A nanobody against the lactose phosphotransferase system repressor, replacement by replacement

The starting design is a 126-residue nanobody modelled against the lactose phosphotransferase system repressor from Actinomycetes. It sits across a patch of loops and strands, with CDR1 reaching the end of a helix and CDR3 supplying much of the contact. All structures and effects described here come from computation, and none has been measured in an experiment.

Target sequence: MKVQRHSEIVARVREGGTVSVSELSSALEVSASTIRRDLFQLDRAGVLTRVHGGAAVTASDPDTTRPFDAVARADAHEKSLVAAAAAARVRDGEVVALDIGTTTALLARELRGRAITVVTNSLAVLDVLRFDESVELILLGGMVRRSYHSLVGVLTEDAVHQIGVDRAFIGTSGISSGGQVMDSTFVEVPVKRAFIAAAREVVLVADGHKIPGSGTLRVCRVDQVDVLVTTAEADSLILDECRERGVEVVIS

Starting nanobody: EVQLVESGGGLVQPGGSLRLSCAASGRTKFVNSMAWFRQAPGQEREFVAGILILFEKTLYADSVRGRFTNSRDNSKNTLYLQMNSLRAEDTAVYYCAARSSLLEDFLVKPENYEYWGQGTLVTVSS

In silico complex, binder last:
Amino acid sequence: MKVQRHSEIVARVREGGTVSVSELSSALEVSASTIRRDLFQLDRAGVLTRVHGGAAVTASDPDTTRPFDAVARADAHEKSLVAAAAAARVRDGEVVALDIGTTTALLARELRGRAITVVTNSLAVLDVLRFDESVELILLGGMVRRSYHSLVGVLTEDAVHQIGVDRAFIGTSGISSGGQVMDSTFVEVPVKRAFIAAAREVVLVADGHKIPGSGTLRVCRVDQVDVLVTTAEADSLILDECRERGVEVVIS
Amino acid sequence: EVQLVESGGGLVQPGGSLRLSCAASGRTKFVNSMAWFRQAPGQEREFVAGILILFEKTLYADSVRGRFTNSRDNSKNTLYLQMNSLRAEDTAVYYCAARSSLLEDFLVKPENYEYWGQGTLVTVSS
């Protein structure tokens, strides 16, 4: 029945983040042309997004789907507390990676004047630090995403692989129960994963309104994170789960 | 962990030349700067030459500028020090050091380095 088939397609896309036409065709025992027609209808209904050869979850994170300036004003006090606590962990001489997002842009402001090196794919971080003579700035190139103030793609990912960093400060759409670090923007996840792999210490920066979060794309598990910097309104059960998996939780 | 192994030390006459090598192995992706230090008997370790690897930017102590050349073979993770016009005061144990920092000001101080080699002796005498 078509309604049941559509429900199953949506469930599989939500479970895996993406799914191919061939996977759906095999699992649901219908032709590829039937699946493509179904995906067209579901995409038009706004329930998922068609991609080459399949479907993906539609981005729904307010931080990644709203203009940067509007997101920067939301929860600004909590983001400032997180940024200040994160900045206090940085020591002179370090190489630090700053992820995209409004919280890491505030972190960049806290890092002005420091004797450090900043590696980033964030145009917002560039705007904060470009004239600071104390901070050595490495801007990673790539495809510019103007609305999100970011640089992404394989050129960006390849550049990250060439450098090791002492700390990476990673933004997120949220942390789920069950210990998943989430995001809503497909093209930004590979760069976040590259920063996580390049760092001696991974620091997740997320105000408490992100815990639990609303993201739909998995970046990593929390046991791949060394430190979580958050604020008091975070769900205490999720924070306890992070601590049990070895994460240092800092409430600012 | 990063391991550093120096080689190429020895006895040489004043005015002569030597080439020191420092091979880095292990978790070298976190090695963003390398330097040579030297220590004569009864003296503190003295900066000789350093490199910020990503920027290919070198810094030299004034006492060796124009005589010593730092270079690197990226394919072998090896730092070289070509020492020309050697003088008696260049006699010392030469140490290779490595760190993650990319800042020039951090190259010259031995306390800023996480990893050290065992040293190689250079003796300049008649």

Numbering runs sequentially along each chain and follows no antibody scheme. In CDR1, Phe30 rests against the target's Gly164 and Ala198 to Arg200, while Lys29 and Asn32 hydrogen bond to target backbone. In CDR2, Phe55 lies on the target's Glu136 and Ile138. In CDR3, Leu102 covers the target's Val95 and Thr117, Leu103 meets Ala115 and Ile116, and Phe106 lies over Asp92, Gly93 and Ala115. The binder's Ser100, Ser101 and Glu114 make polar links to the target's Asp166, Gly93 and Arg200 respectively. Each round modifies the best design so far, the incumbent, and is compared with it.

Round 1 is Leu54 to Ile together with Leu103 to Arg: a better binder, by prediction. Leu54 only grazes the target's Ile138 and Ile163, whereas Ile54 settles against Ile163. Arg103 keeps leucine's contacts with the target's Ala115 and Ile116, extends to Glu136 and hydrogen bonds to the Ser134 backbone. Arginine plausibly suits this spot because its long stem can pack while its tip reaches polar groups, though this round cannot divide the credit. Both replacements go into the incumbent.

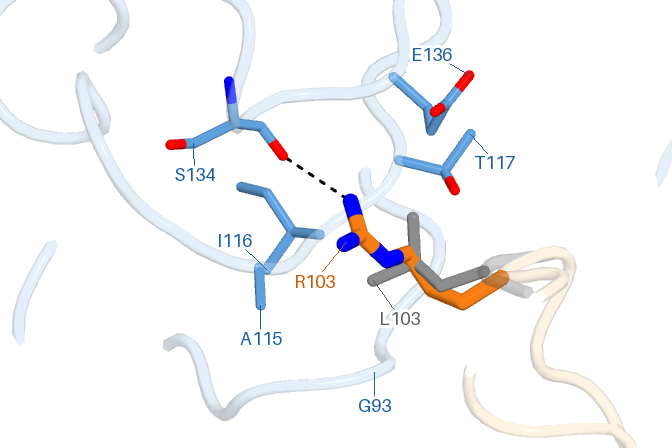
Leu103 to Arg near the target's Ala115, Ile116, Ser134 and Glu136, with the old side chain in gray, the new one in orange and target residues in blue. Only one of the repeated predictions is pictured each time, with dashes for its possible hydrogen bonds; the description keeps to bonds found in a majority of the models.

In round 2, Phe55 to Gln with Glu114 to Asp is predicted to leave the binder's hold on the target far looser than the incumbent's. The variant cannot be placed reliably, so only the old contacts offer clues. Phe55 gives the target's Ile138 a nonpolar partner, which glutamine would imitate poorly. Glu114 forms a salt bridge with the target's Arg200, and aspartate has the same charge but less reach. Either could be responsible, and neither is kept.

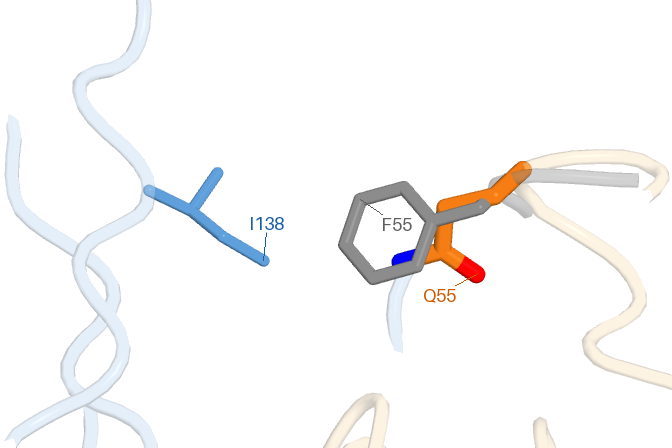
Phe55 to Gln beside the target's Ile138, with the variant laid onto the earlier design's pose.

Round 3 pairs Phe30 to Asn with Leu102 to Lys, which in this binder greatly reduces predicted binding. Again no dependable pose emerges. The ring that lies against the target's Ala199 and Arg200 becomes a small amide, and the leucine on Val95 and Thr117 becomes a charged residue. Both give up hydrophobic contact, a likely cost that cannot be assigned to either alone. The incumbent stays.

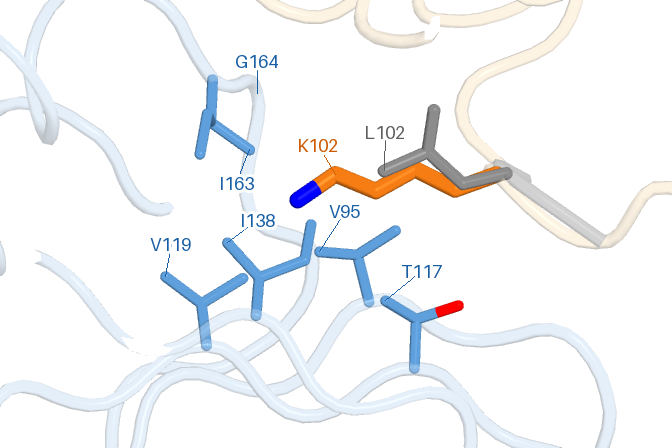
Leu102 to Lys near the target's Val95, Thr117 and Ile138, with the variant superimposed on the earlier design's pose.

Round 4 is Phe106 to Arg: a much worse binder in the model. Phe106 lies against the target's Asp92 and Gly93. Arginine trades that packing for a salt bridge with Asp92, and elsewhere the binder's Lys29 comes to touch Ala198. Glycine has no side chain, so it leaves backbone open for a flat ring to cover, and a charge pair that competes with water is apparently a poor substitute. Phe106 is retained.

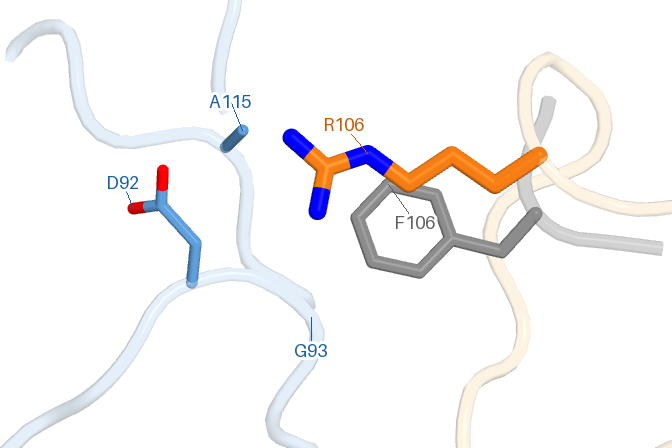
Phe106 to Arg beside the target's Asp92, Gly93 and Ala115.

In round 5, Leu102 to Val leaves the computed hold looser. Leucine spans the target's Val95 and Thr117, both on strands, but the shorter valine reaches only Thr117. Small gains in CDR1, with Lys29 against the target's Ala198 and Phe30 against Val165, do not make up for it. Being hydrophobic seems insufficient here without leucine's reach, and the incumbent is unchanged.

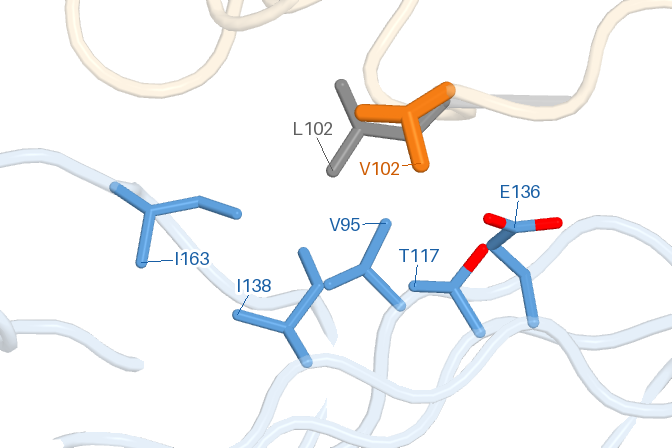
Leu102 to Val, with the target's Val95, Thr117 and Ile138 among the surrounding residues.

Round 6 tries Tyr113 to Met in CDR3, and this boosts predicted binding. Neither residue makes a lasting contact with the target, so the interface does not explain the gain. An effect on how the loop sits is possible, but that is a guess. Met113 is carried forward.

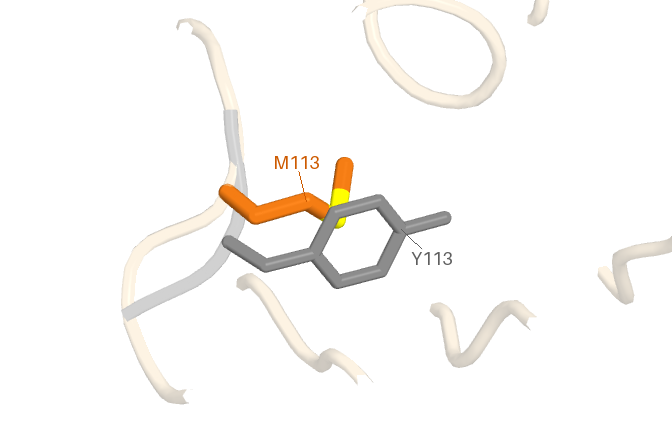
Tyr113 to Met, with no target residue near enough to be drawn.

Round 7 combines Ile54 to Leu with Leu102 to Tyr: a far worse binder, as modelled. Leu54 loses steady contact with the target's Ile163, while Tyr102 keeps Val95 and Thr117 and adds Ile138. Elsewhere, the binder's Arg99 gains a hydrogen bond to the Gly93 backbone, but Asn32 and Ser101 lose theirs to Gly164 and Gly93. Phe30 also leaves the target's Ala199, and Glu114 comes close to the like-charged Asp166. Such scattered changes suggest a shifted binder, perhaps pushed by the larger ring, although two replacements are in play. Both are dropped.

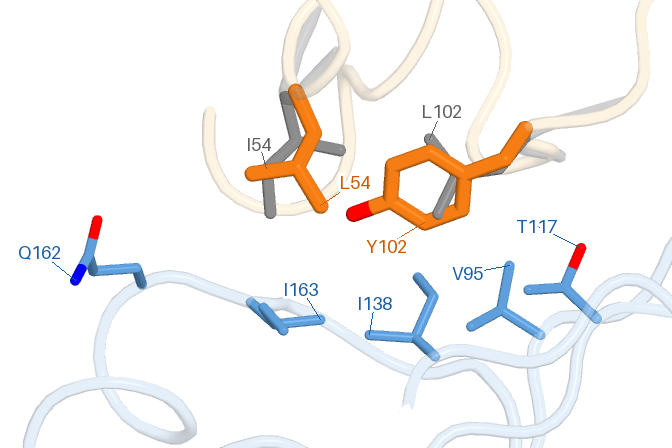
Leu102 to Tyr and Ile54 to Leu, near the target's Val95, Thr117, Ile138 and Ile163.

In round 8, Arg99 to Ile is expected to leave the hold tighter than the incumbent's. Arg99 only brushes the target's Asp92 and Gly93, and isoleucine has no persistent target contact. The binder's Arg103 even loses a hydrogen bond to the Ile116 backbone, so the contacts do not account for this result. A compact, branched residue might support the base of CDR3 better. Ile99 joins the incumbent.

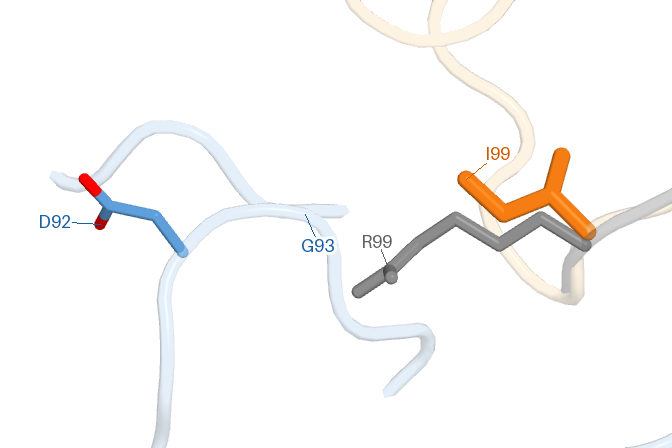
Arg99 to Ile near the target's Asp92 and Gly93.

Round 9 makes Arg103 to Glu, which in this binder reduces computed binding. Glutamate still lies against the target's Ala115 and Ile116, but it exchanges the hydrogen bond to the Ser134 backbone for bonds to the backbone and side chain of Thr117. With the target's Glu136 nearby, a negative charge is probably less welcome than a positive one, even when it finds hydrogen bonding partners. Arg103 stays.

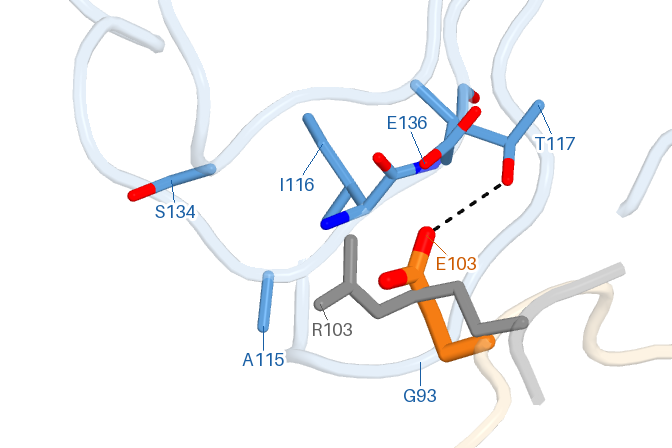
Arg103 to Glu among the target's Ala115, Ile116, Thr117, Ser134 and Glu136.

Round 10 is Phe30 to Trp with Phe106 to Leu: a worse binder, by prediction. Trp30 preserves phenylalanine's contacts with the target's Gly164, Val165, Ala199 and Arg200, and adds hydrogen bonds to the backbone of Val165 and Ala198. Leu106 keeps Gly93 but no longer covers Asp92. The visible loss is at position 106, although the pair alone cannot establish the cause. Neither is adopted.

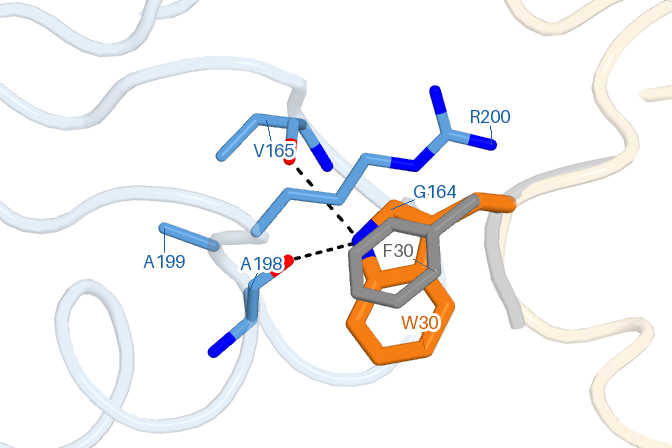
Phe30 to Trp against the target's Gly164, Val165 and Ala198 to Arg200.

In round 11, Phe30 to Glu with Phe106 to Ser leaves the predicted hold far looser. No trustworthy pose is found. The rings covering the target's Gly164 and Arg200 region and its Asp92 and Gly93 loop both give way to polar side chains. Glutamate could in principle pair with Arg200, but nothing suggests that this offsets the lost nonpolar surface. The incumbent keeps both phenylalanines.

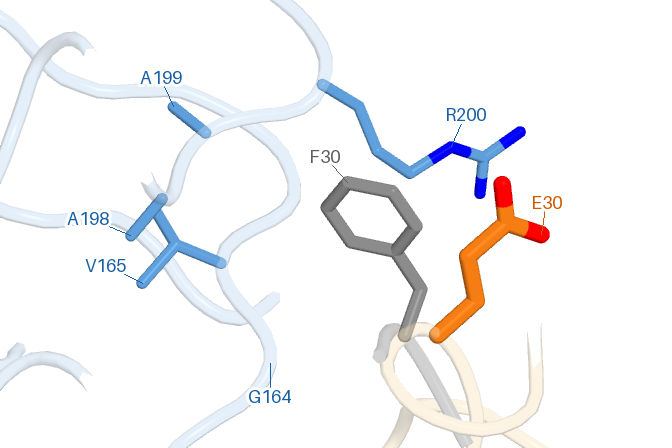
Phe30 to Glu near the target's Gly164, Val165, Ala199 and Arg200.

Round 12 tests Phe106 to Leu by itself, and it reduces modelled binding. As before, leucine touches the target's Gly93 and gives up Asp92. This replacement could therefore account for the decline in round 10, leaving the value of Trp30 unsettled. Since arginine also falls short here, the loop seems to want a broad aromatic face, and Phe106 remains.

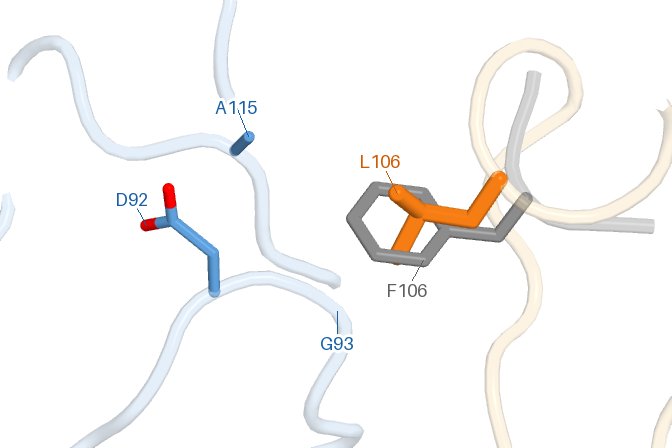
Phe106 to Leu beside the target's Asp92, Gly93 and Ala115.

Round 13 is Ile54 to Leu alone: essentially no change in predicted binding. Both isomers rest against the target's Ile163, so the branching appears to matter little. By inference, Arg103 is the likelier source of the gain in round 1 and Tyr102 of the loss in round 7, though the surrounding sequence has changed since then. Ile54 is kept.

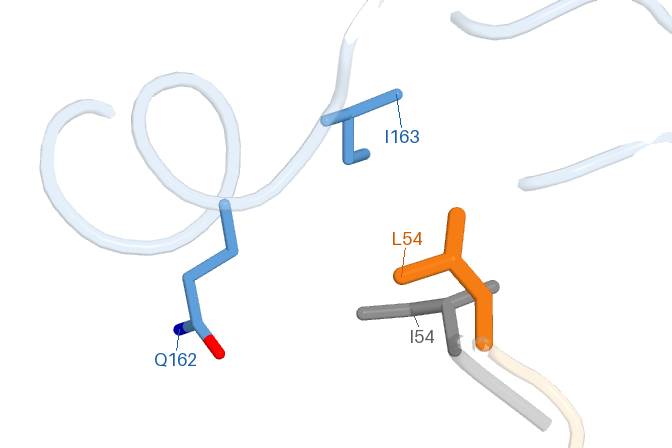
Ile54 to Leu next to the target's Gln162 and Ile163.

In round 14, Lys29 to Ser leaves the computed hold about as it was. Lysine leans on the target's Ala198, while serine only skims Gly164. The binder's Asn32 gains contact with Gly164, and Phe30 loses Val165. These small shifts may cancel, and the lysine side chain seems to contribute little. The incumbent stands.

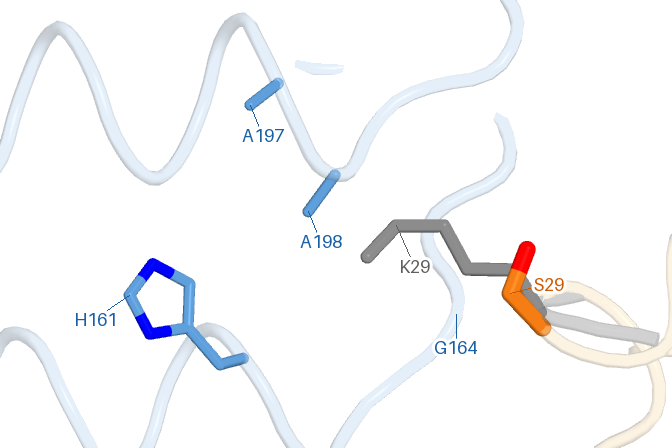
Lys29 to Ser near the target's Gly164, Ala197 and Ala198.

Round 15 brings Ser100 to Tyr, which in this binder sharply reduces predicted binding. Serine's hydrogen bond to the target's Asp166 is replaced by a ring pressed against Gly164, Val165, Asp166 and Arg200. Meanwhile the binder's Lys29 loses Ala198, and Phe30 loses Val165 and Ala199. The tyrosine enters territory that Phe30 already uses, and may crowd CDR1 out of place. It is not kept.

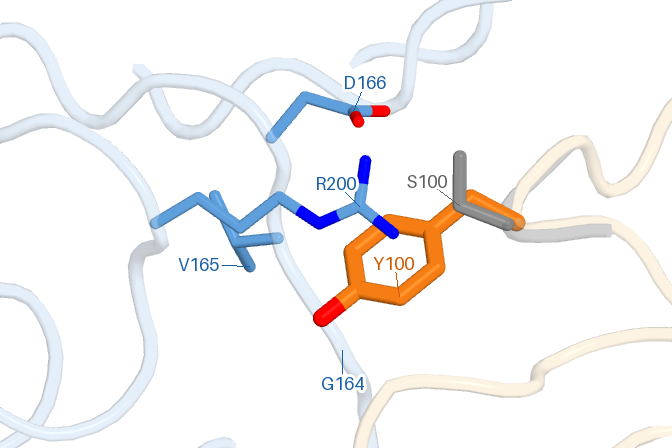
Ser100 to Tyr beside the target's Gly164, Val165, Asp166 and Arg200.

Round 16 is Ser100 to Leu: no appreciable change in modelled binding. Leucine also gives up the hydrogen bond and touches the same target residues as tyrosine, so losing that bond is unlikely to explain round 15 by itself. Lys29 again loses the target's Ala198, and Phe30 loses Gly164 and Val165 but keeps Ala199. The smaller side chain may add about as much as it displaces. Ser100 stays.

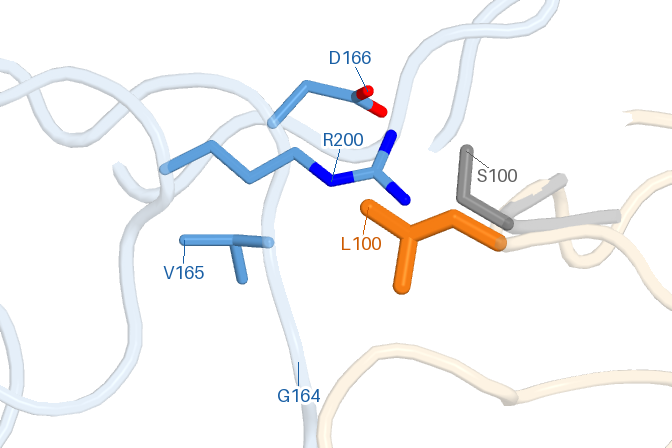
Ser100 to Leu beside the target's Gly164, Val165, Asp166 and Arg200.

In round 17, Ser101 to Lys is predicted to leave the hold looser. Lysine still touches the target's Gly93 but loses serine's hydrogen bond to its backbone, and a regained bond between the binder's Arg103 and the target's Ile116 does not compensate. A short hydroxyl side chain probably suits this close approach better than a long, charged one. Ser101 is retained.

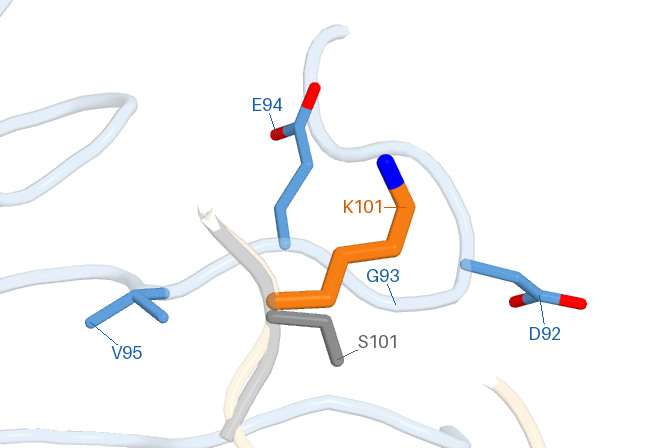
Ser101 to Lys near the target's Asp92, Gly93, Glu94 and Val95.

The best design overall is the incumbent from round 8, carrying Leu54 to Ile, Arg99 to Ile, Leu103 to Arg and Tyr113 to Met. It is predicted to bind far better than the starting design, and its interface is modelled with confidence.

Final nanobody: EVQLVESGGGLVQPGGSLRLSCAASGRTKFVNSMAWFRQAPGQEREFVAGILIIFEKTLYADSVRGRFTNSRDNSKNTLYLQMNSLRAEDTAVYYCAAISSLREDFLVKPENMEYWGQGTLVTVSS

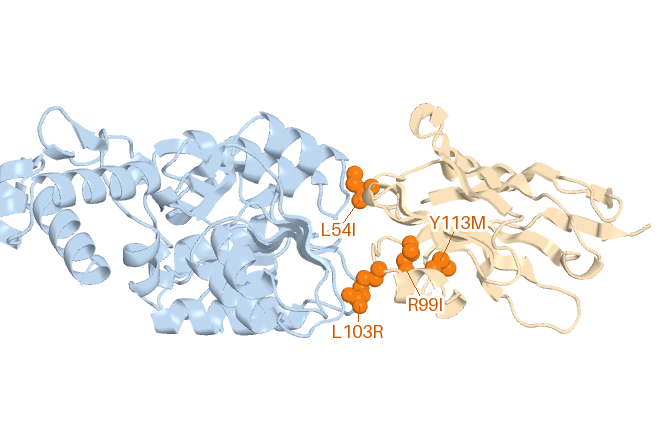
The whole final complex, with the target in pale blue, the binder in pale orange and the side chains that differ from the start as orange spheres.

For this target, the predictions favor well-fitted nonpolar side chains supported by a few polar links. The clearest preferences are phenylalanine at binder position 106 over the target's Asp92 and Gly93, leucine at 102 across Val95 and Thr117, arginine at 103 reaching the Ser134 backbone, and serine at 101 bonding to Gly93. The binder's Phe30 near the target's Ala199 and Arg200, Phe55 on Ile138 and Glu114 paired with Arg200 also look worth keeping, though they are only ever changed in pairs. Ile99 and Met113 are favored without steady target contact. There is latitude for lysine or serine at 29, isoleucine or leucine at 54, and serine or leucine at 100.

The predictions argue against swapping the contacting phenylalanines for polar residues, shortening or enlarging Leu102, and placing tyrosine at 100, lysine at 101 or an acid at 103. A new salt bridge or extra contact is a poor guide in these models when it comes at the expense of existing packing.